# Side-chain replacements in a minibinder against a Rhizobium STAS/SEC14 domain protein

A tryptophan in a loop marks the binding site on the target, a STAS/SEC14 domain-containing protein from Rhizobium. The second helix of the 94-residue minibinder rests against this ring, the first meets a largely polar stretch, and the third lays a row of hydrophobic side chains across the site. All structures and binding outcomes here come from computation, not experiment.

Target sequence: MIRHDLSQWPLVLSAARGSISPEEQLAFLSDWTSWLDRGEPFSTLRVLTDLGATKHPEGGATEARTWFQSNGGRIKRLVIGMATVVPIAAVKEMSWMNAERLYDVPAQIFDEVNEATMWLASVSAARGKPVHMGHVLRSLTDLCRPS

Starting binder: SMEADYEEYKRIIEEDDFTEEERKEFLDMLEELYERAKRNVEEEKLSYFDKYGKRPEDLTPEELKEIYQKLSFLFGFALSSFLFYMFMKKEARR

Computed backbone of the complex, before any changes:
């Protein structure tokens, strides 16, 4: 299951729980396209609440590749920061992939929500877009709630 | 499976319009990711001896399934992040 909260735009909040179906991935990519279609700079914070949410469904990598081929230029121009919060086990798998390899888009992986939010606040403030920490944390609590 | 995911990513790297330098880099990174994933599976099997007193050859089909599922998810996550890295690096040179 993937849920979004745009109430803090230009900061988009997302939470994913459990295995992601192909249909859910297509909807997620469609949502991303709609955010890019707004045409203004934005940042994202995504919480993957369990390991099941960390993997593409069958055929999902090919679908994501096709989407990136069409949308990568807009991501480069419009996305001012990307934070992803993952279970601690998944952080170790990413230790060798330094987020600064993404030269034109700041991106970081975290195992804790407060640290991710603080990092995005720092990146967003540099672009003149302040982040309201209390609102973000309340929205993430609601997004991560089982439903 | 981890092998199917590896083969899919190998095809993506080989078929996309990366430079030869990018392609070599990405294939080397993919090989390292896959080798590490295979090592992680073996290490997880060995951890069952420390935690439960079980040798790898004594693991049940259910325990093996749990081990492979967990490590397959971690490999899948590394691959998903790798996909993002590859395409954002490609965009950065434009």
């Amino acid at each position: 299951m993937i849920r979004h909260d745009l109430s803090q735009w230009p900061l988009v909040l997302s939470a994913a729980r459990g295995s992601i179906s192909p249909e859910e991935q297509l909807a997620f990519l469609s949502d991303w396209t709609s955010w890019l279609d707004r045409g203004e700079p934005f940042s994202t914070l995504r919480v993957l609440t369990d390991l099941g949410a960390t993997k593409h469904p069958e055929g999902g990598a090919t679908e994501a590749r096709t989407w990136f081929q069409s949308n990568g230029g807009r991501i480069k121009r419009l996305v001012i920061g990307m934070a992803t919060v993952v279970p601690i086990a998944a952080v170790k798998e990413m230790s060798w992939m330094n987020a600064e390899r993404l030269y034109d888009v700041p991106a970081q992986i975290f195992d804790e929500v407060n640290e991710a939010t603080m990092w995005l606040a720092s990146v967003s403030a540099a672009r003149g877009k302040p982040v309201h920490m209390g609102h973000v944390l309340r929205s993430l609590t609601d997004l991560c709630r089982p439903s | 499976s981890m092998e199917a995911d590896y083969e899919e990513y190998k095809r993506i790297i080989e078929e996309d319009d990366f430079t030869e330098e990018e392609r070599k880099e990405f294939l080397d990174m993919l090989e390292e990711l896959y080798e590490r994933a295979k090592r992680n599976v073996e290490e997880e099997k060995l951890s069952y001896f420390d935690k439960y007193g079980k040798r790898p050859e004594d693991l049940t089909p259910e325990e093996l399934k749990e081990i492979y599922q967990k490590l397959s998810f971690l490999f899948g996550f590394a691959l998903s992040s790798f996909l993002f890295y590859m395409f954002m690096k490609k965009e950065a040179r434009r």

Each variant is built on the best design so far, called the parent sequence, and compared with it.

Variant 1. The predicted interface for p.Phe73Glu is better than that of the parent sequence. In the binder's third helix, Phe73 lies against target Leu51, Gly52 and Lys55, with a backbone hydrogen bond to Thr54. Glutamate only grazes Leu51 and Gly52, but new hydrogen bonds join binder Tyr9 to target His56 and binder Ser80 to the target Thr54 backbone. A polar residue may let the neighbourhood settle more favorably. Glu73 is carried forward.

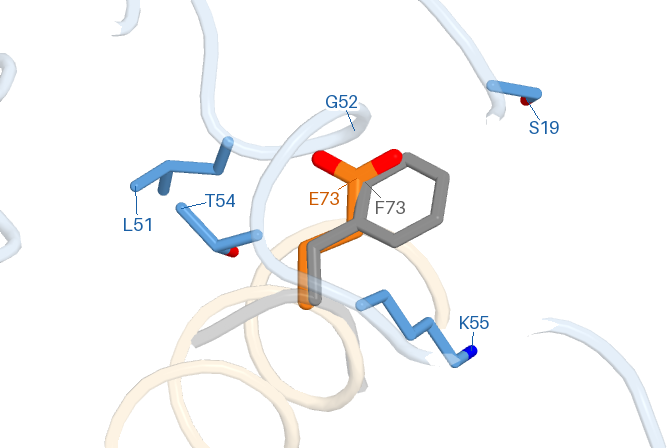
The p.Phe73Glu replacement, with the old side chain gray, the new one orange, and target residues including Leu51, Gly52, Thr54 and Lys55 blue. The close-ups each come from a single predicted structure, whose polar contacts are dashed; the discussion ignores those that don't recur across predictions.

Variant 2. The change is p.Glu73Phe/p.Met88Leu, and the binder's modelled hold is far looser. Phe73 returns to target Leu51 and Lys55, undoing the previous replacement. Further along the third helix, Met88 sits against target Gly72 and Ile75, which the shorter, branched leucine scarcely reaches. Both replacements may contribute, and neither is kept.

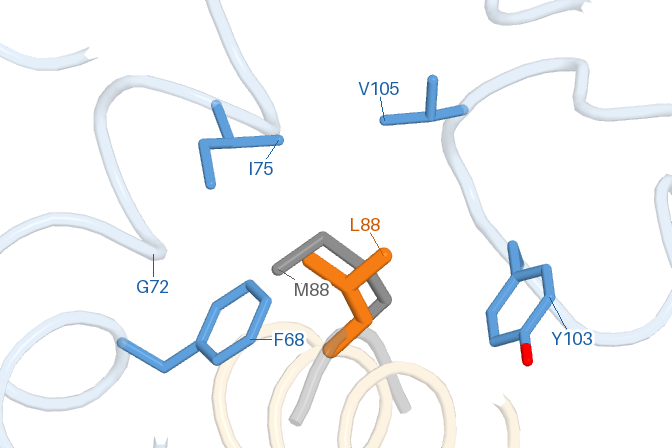
The p.Met88Leu replacement beside target Phe68, Gly72, Ile75 and Tyr103.

Variant 3. With p.Arg36Leu/p.Tyr85Ser, the parent sequence is expected to remain much the better binder. At position 36 in the second helix, leucine still touches target Trp96 but cannot make arginine's salt bridge to Glu93. In the third helix, Ser85 keeps target Leu102 and hydrogen-bonds to its backbone, but loses tyrosine's contact with Arg101. Either the missing charge or the missing ring could be responsible.

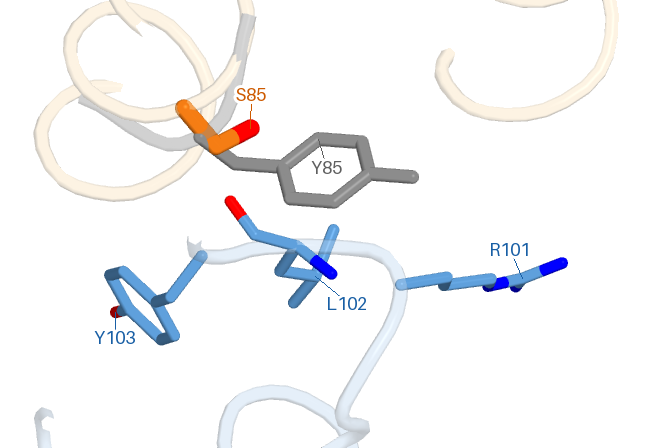
The p.Tyr85Ser replacement with target Arg101, Leu102 and Tyr103.

Variant 4. The computed interface for p.Glu8Leu/p.Ser81Ala is about equal to the parent's. Glu8, in the first helix, touches target Ala61 and hydrogen-bonds to Thr62, whereas leucine merely brushes both. In the third helix, Ser81 skims target Met94 and Tyr103, and alanine settles against Met97. The two replacements may each be harmless or may offset one another. Neither is kept.

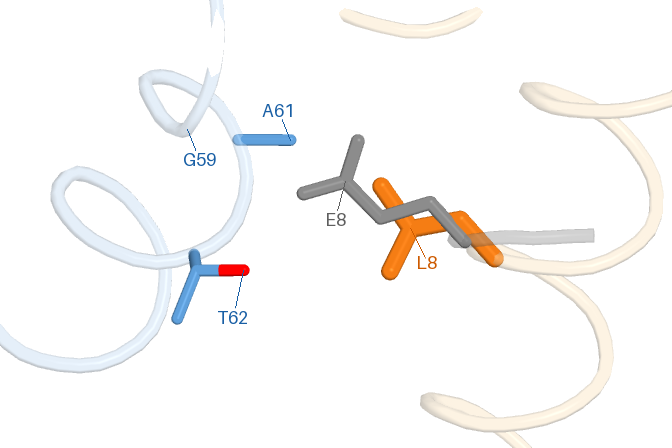
The p.Glu8Leu replacement near target Gly59, Ala61 and Thr62.

Variant 5. The change p.Ser80His makes the predicted grip far looser. Ser80, midway along the third helix, hydrogen-bonds to target His56 and the Thr54 backbone. Histidine makes neither bond and has only glancing contact with target Arg46 and Thr54. Its rigid ring probably cannot place a polar atom where the small hydroxyl sits, and serine stays.

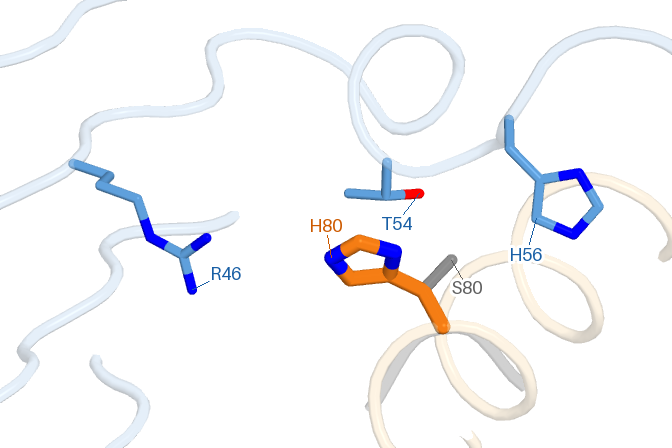
The p.Ser80His replacement with target Arg46, Thr54 and His56.

Variant 6. If p.Met88Arg is made, the parent sequence is predicted to be the better binder by a wide margin. Methionine rests on target Gly72 and Ile75, while the arginine variant has no reliable placement from which to read contacts. A plausible inference is that a charged group is poorly accommodated on this nonpolar patch.

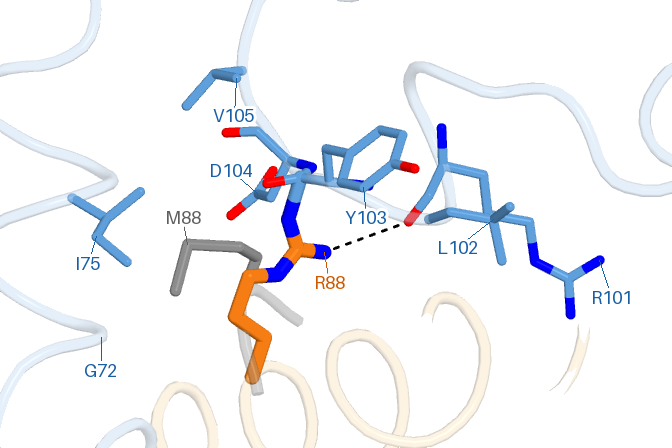
The p.Met88Arg replacement among target Gly72, Ile75, Arg101 and Tyr103.

Variant 7. The modelled interface for p.Phe77Val is worse than that of the parent sequence. From the third helix, Phe77 spans target Thr54, Val86, Ala90, Met94 and Ile109. Valine is also hydrophobic but falls short of Val86 and Ile109, which suggests that this pocket rewards reach as well as nonpolar character. Phenylalanine is retained.

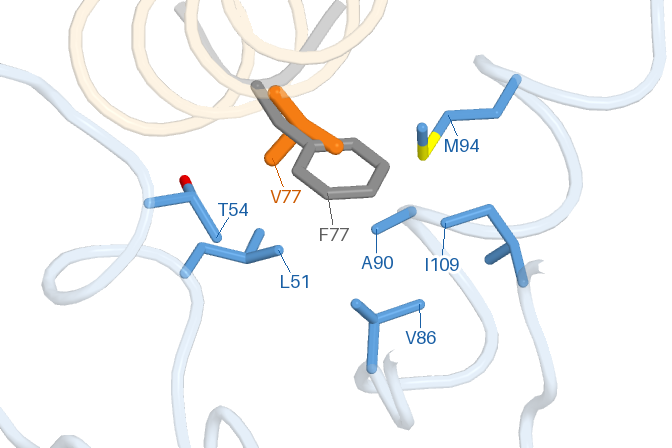
The p.Phe77Val replacement with target Thr54, Val86, Ala90, Met94 and Ile109.

Variant 8. The change is p.Glu8Lys, and its computed effect is a much looser hold. Binder Glu8 hydrogen-bonds to both the side chain and backbone of target Thr62. The lysine variant cannot be positioned with confidence, so its contacts are unknown. Since leucine is tolerated here alongside p.Ser81Ala, the positive charge may matter more than the lost bonds, perhaps because this target stretch already carries Lys55 and Arg65.

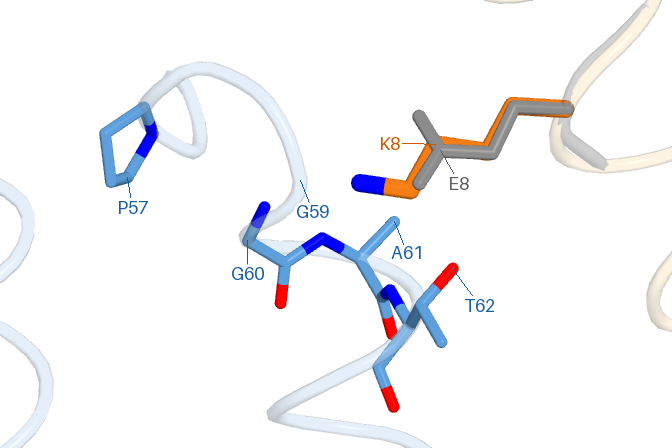
The p.Glu8Lys variant laid onto the parent's pose, near target Gly59, Ala61 and Thr62.

Variant 9. Against p.Glu91Gln, the parent sequence is expected to be the better binder. Near the end of the third helix, Glu91 touches target Gly72, hydrogen-bonds to the Gly73 backbone, and bonds through its own backbone to Lys76. Glutamine touches all three but forms neither bond. The two side chains are similar in size, so the carboxylate's charge and stronger hydrogen-bond acceptance probably make the difference.

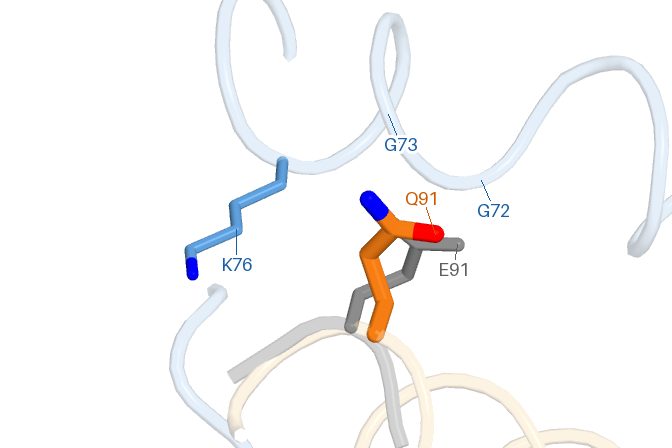
The p.Glu91Gln replacement beside target Gly72, Gly73 and Lys76.

Variant 10. The predicted interface for p.Phe87Met is better than the parent's. Phe87, in the third helix, lies on target Arg65 and Phe68. Methionine keeps both and adds Gln69, while binder Glu91 gains packing against target Lys76. A flexible chain may follow the surface of this target helix more closely than a flat ring. Met87 is carried forward.

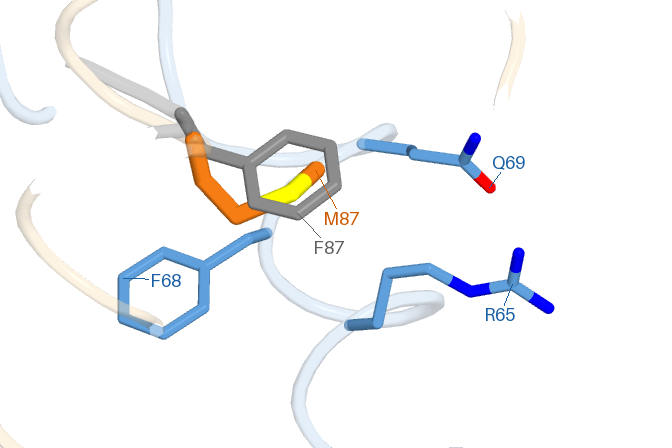
The p.Phe87Met replacement against target Arg65, Phe68 and Gln69.

Variant 11. The change p.Ser80Gln leaves the modelled hold neither tighter nor looser. Glutamine preserves serine's hydrogen bond to the target Thr54 backbone and trades the His56 bond for packing. Size alone therefore seems not to explain the histidine result, as a longer polar chain fits if it can bend. The parent keeps serine.

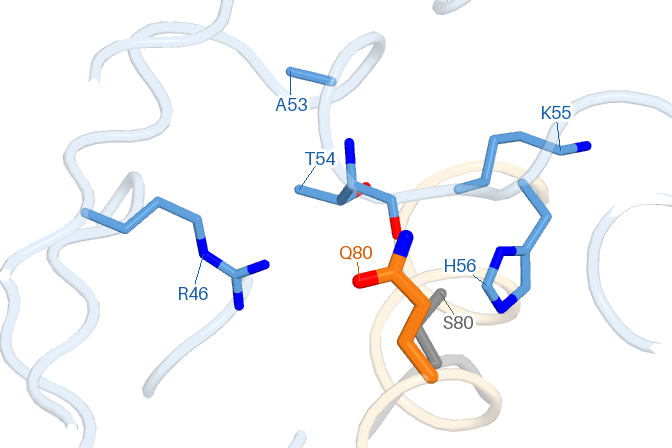
The p.Ser80Gln replacement with target Arg46, Thr54 and His56.

Variant 12. With p.Asp16Thr/p.Ser81Gln, the parent sequence is predicted to be outperformed. In the loop after the binder's first helix, Asp16 lies against target Arg65 in a salt bridge, which threonine exchanges for a hydrogen bond. Binder Gln81 keeps serine's contact with target Met94 and extends to Ile109. The added reach is a possible explanation, but neither replacement is tested alone. Both are carried forward.

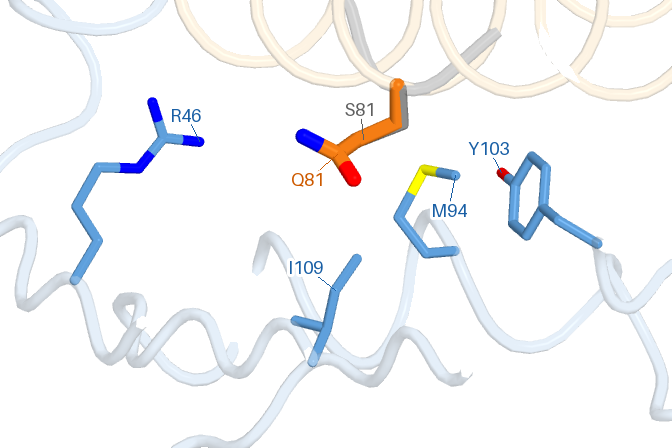
The p.Ser81Gln replacement among target Arg46, Met94, Tyr103 and Ile109.

Variant 13. The computed interface for p.Glu73His is roughly level with that of the parent sequence. Histidine rests on target Leu51 and Gly52, just as glutamate now does. This suggests that glutamate's advantage over phenylalanine comes from polarity or smaller bulk more than from negative charge. Glu73 stays.

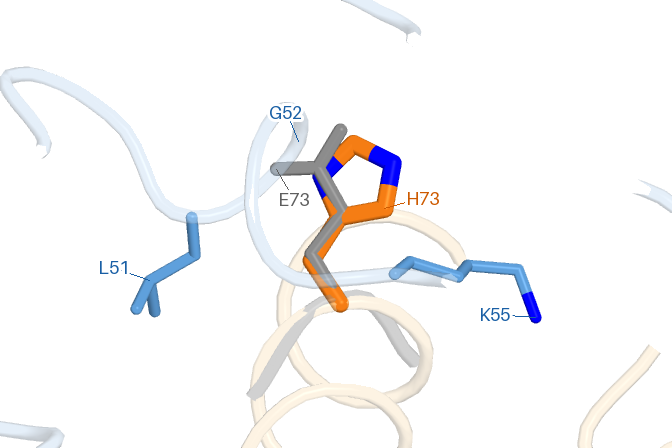
The p.Glu73His replacement beside target Leu51, Gly52 and Lys55.

Variant 14. The change is p.Phe77Ile/p.Tyr85Glu, and the expected grip is far looser. Like valine, Ile77 misses target Val86 and Ile109. Binder Glu85 touches target Met97 and Tyr103 in place of Arg101, forming no salt bridge with that arginine despite its charge. Binder Met29 also leaves target Trp96. Removing either ring could be costly, and both stay in the parent.

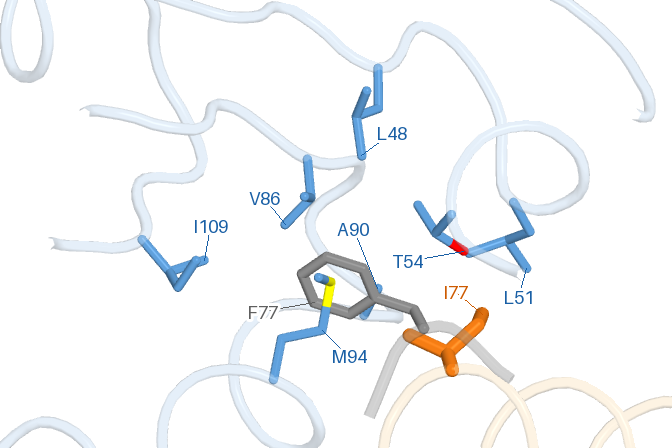
The p.Phe77Ile replacement with target Leu51, Val86, Ala90, Met94 and Ile109.

Variant 15. If p.Met87Phe is made, the parent sequence remains the better binder in the prediction. This time phenylalanine touches the same target residues as methionine, Arg65, Phe68 and Gln69, so reaching Gln69 cannot by itself explain the preference. Binder Leu83 loses target Arg65, and binder Arg36 loses its bond to the target Glu93 backbone, hinting that the ring fits less comfortably.

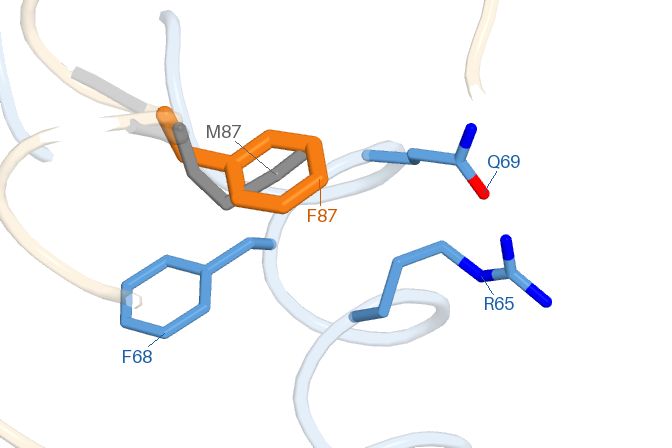
The p.Met87Phe replacement against target Arg65, Phe68 and Gln69.

Variant 16. The modelled interface for p.Ala78Phe is worse than the parent's. Ala78, in the third helix, hardly meets target Glu93 and Met94, and phenylalanine presses against both. However, binder Arg36 loses its salt bridge and hydrogen bond to Glu93, and binder Met29 parts from target Trp96. The ring appears to gain contact at the second helix's expense, and alanine is retained.

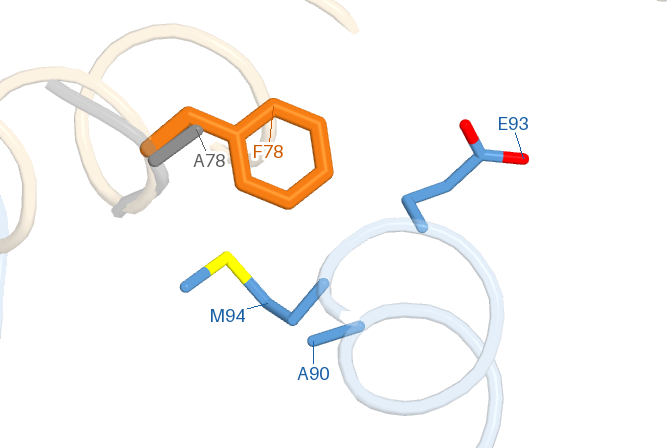
The p.Ala78Phe replacement near target Ala90, Glu93 and Met94.

Variant 17. The change p.Phe84Leu has no clear effect on the predicted hold. Both side chains reach from the third helix to target Phe68 and Met82, so an aliphatic group seems sufficient here. The parent keeps Phe84.

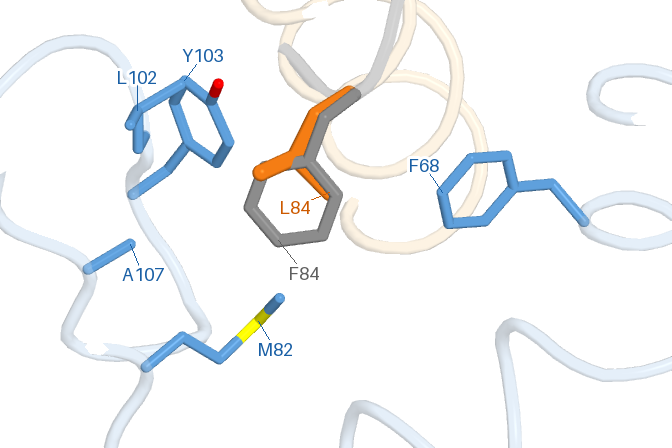
The p.Phe84Leu replacement among target Phe68, Met82, Leu102 and Tyr103.

Variant 18. With p.Asp5Ser, the parent sequence is expected to be matched as a binder. Asp5, early in the first helix, forms a salt bridge with target Lys55, while serine has no lasting contact. The bridge may add little because water competes for both charges. The replacement is not adopted.

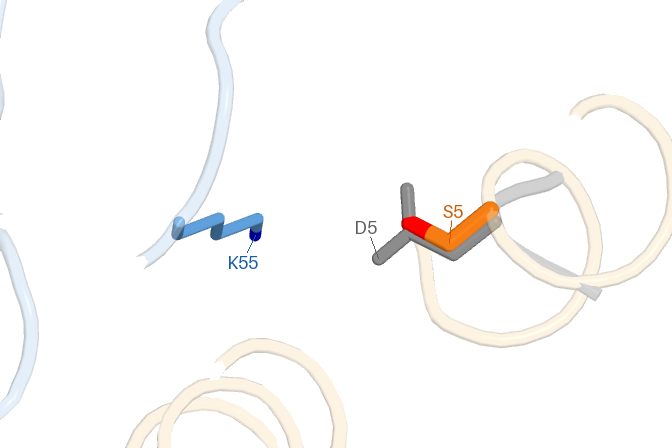
The p.Asp5Ser replacement with target Lys55.

The best design overall is variant 12, which carries p.Asp16Thr/p.Phe73Glu/p.Ser81Gln/p.Phe87Met relative to the start. It is predicted to bind far better than the starting binder, and its interface is modelled with confidence.

Final binder: SMEADYEEYKRIIEETDFTEEERKEFLDMLEELYERAKRNVEEEKLSYFDKYGKRPEDLTPEELKEIYQKLSELFGFALSQFLFYMMMKKEARR

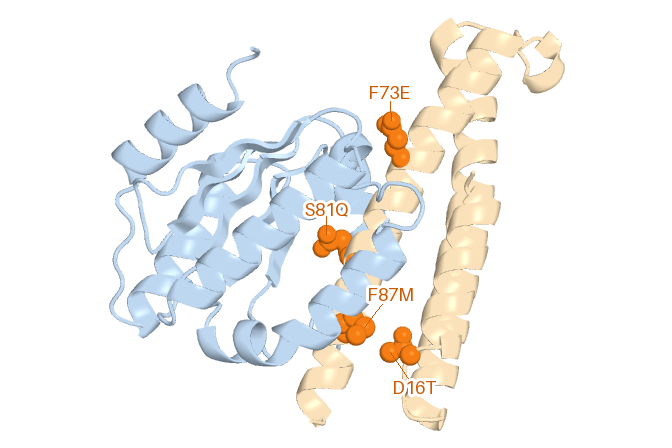
The whole final complex, with the target pale blue, the binder pale orange, and side chains that differ from the start as orange spheres.

The predictions favor a binder whose third helix supplies a well-fitted hydrophobic core. Position 77 does best with phenylalanine, which reaches target Val86 and Ile109. Methionine is preferred at 87, along target Arg65, Phe68 and Gln69, and at 88, against Gly72 and Ile75. Position 84 accepts phenylalanine or leucine, while 78 is better left small.

Around that core, the models favor polar binder residues: glutamate or histidine at 73, serine or glutamine at 80, and glutamate at 91 to bond with the target Gly73 backbone. Thr16 and Gln81 are supported only as a pair. Arg36, on target Glu93 and Trp96, and Tyr85, on target Arg101, look worth keeping, although each is replaced only in combination. The salt bridge from binder Asp5 appears dispensable.

The predictions disfavor lysine at 8, phenylalanine at 73 or 87, short branched side chains at 77, a bulky ring at 78 or 80, and arginine or possibly leucine at 88.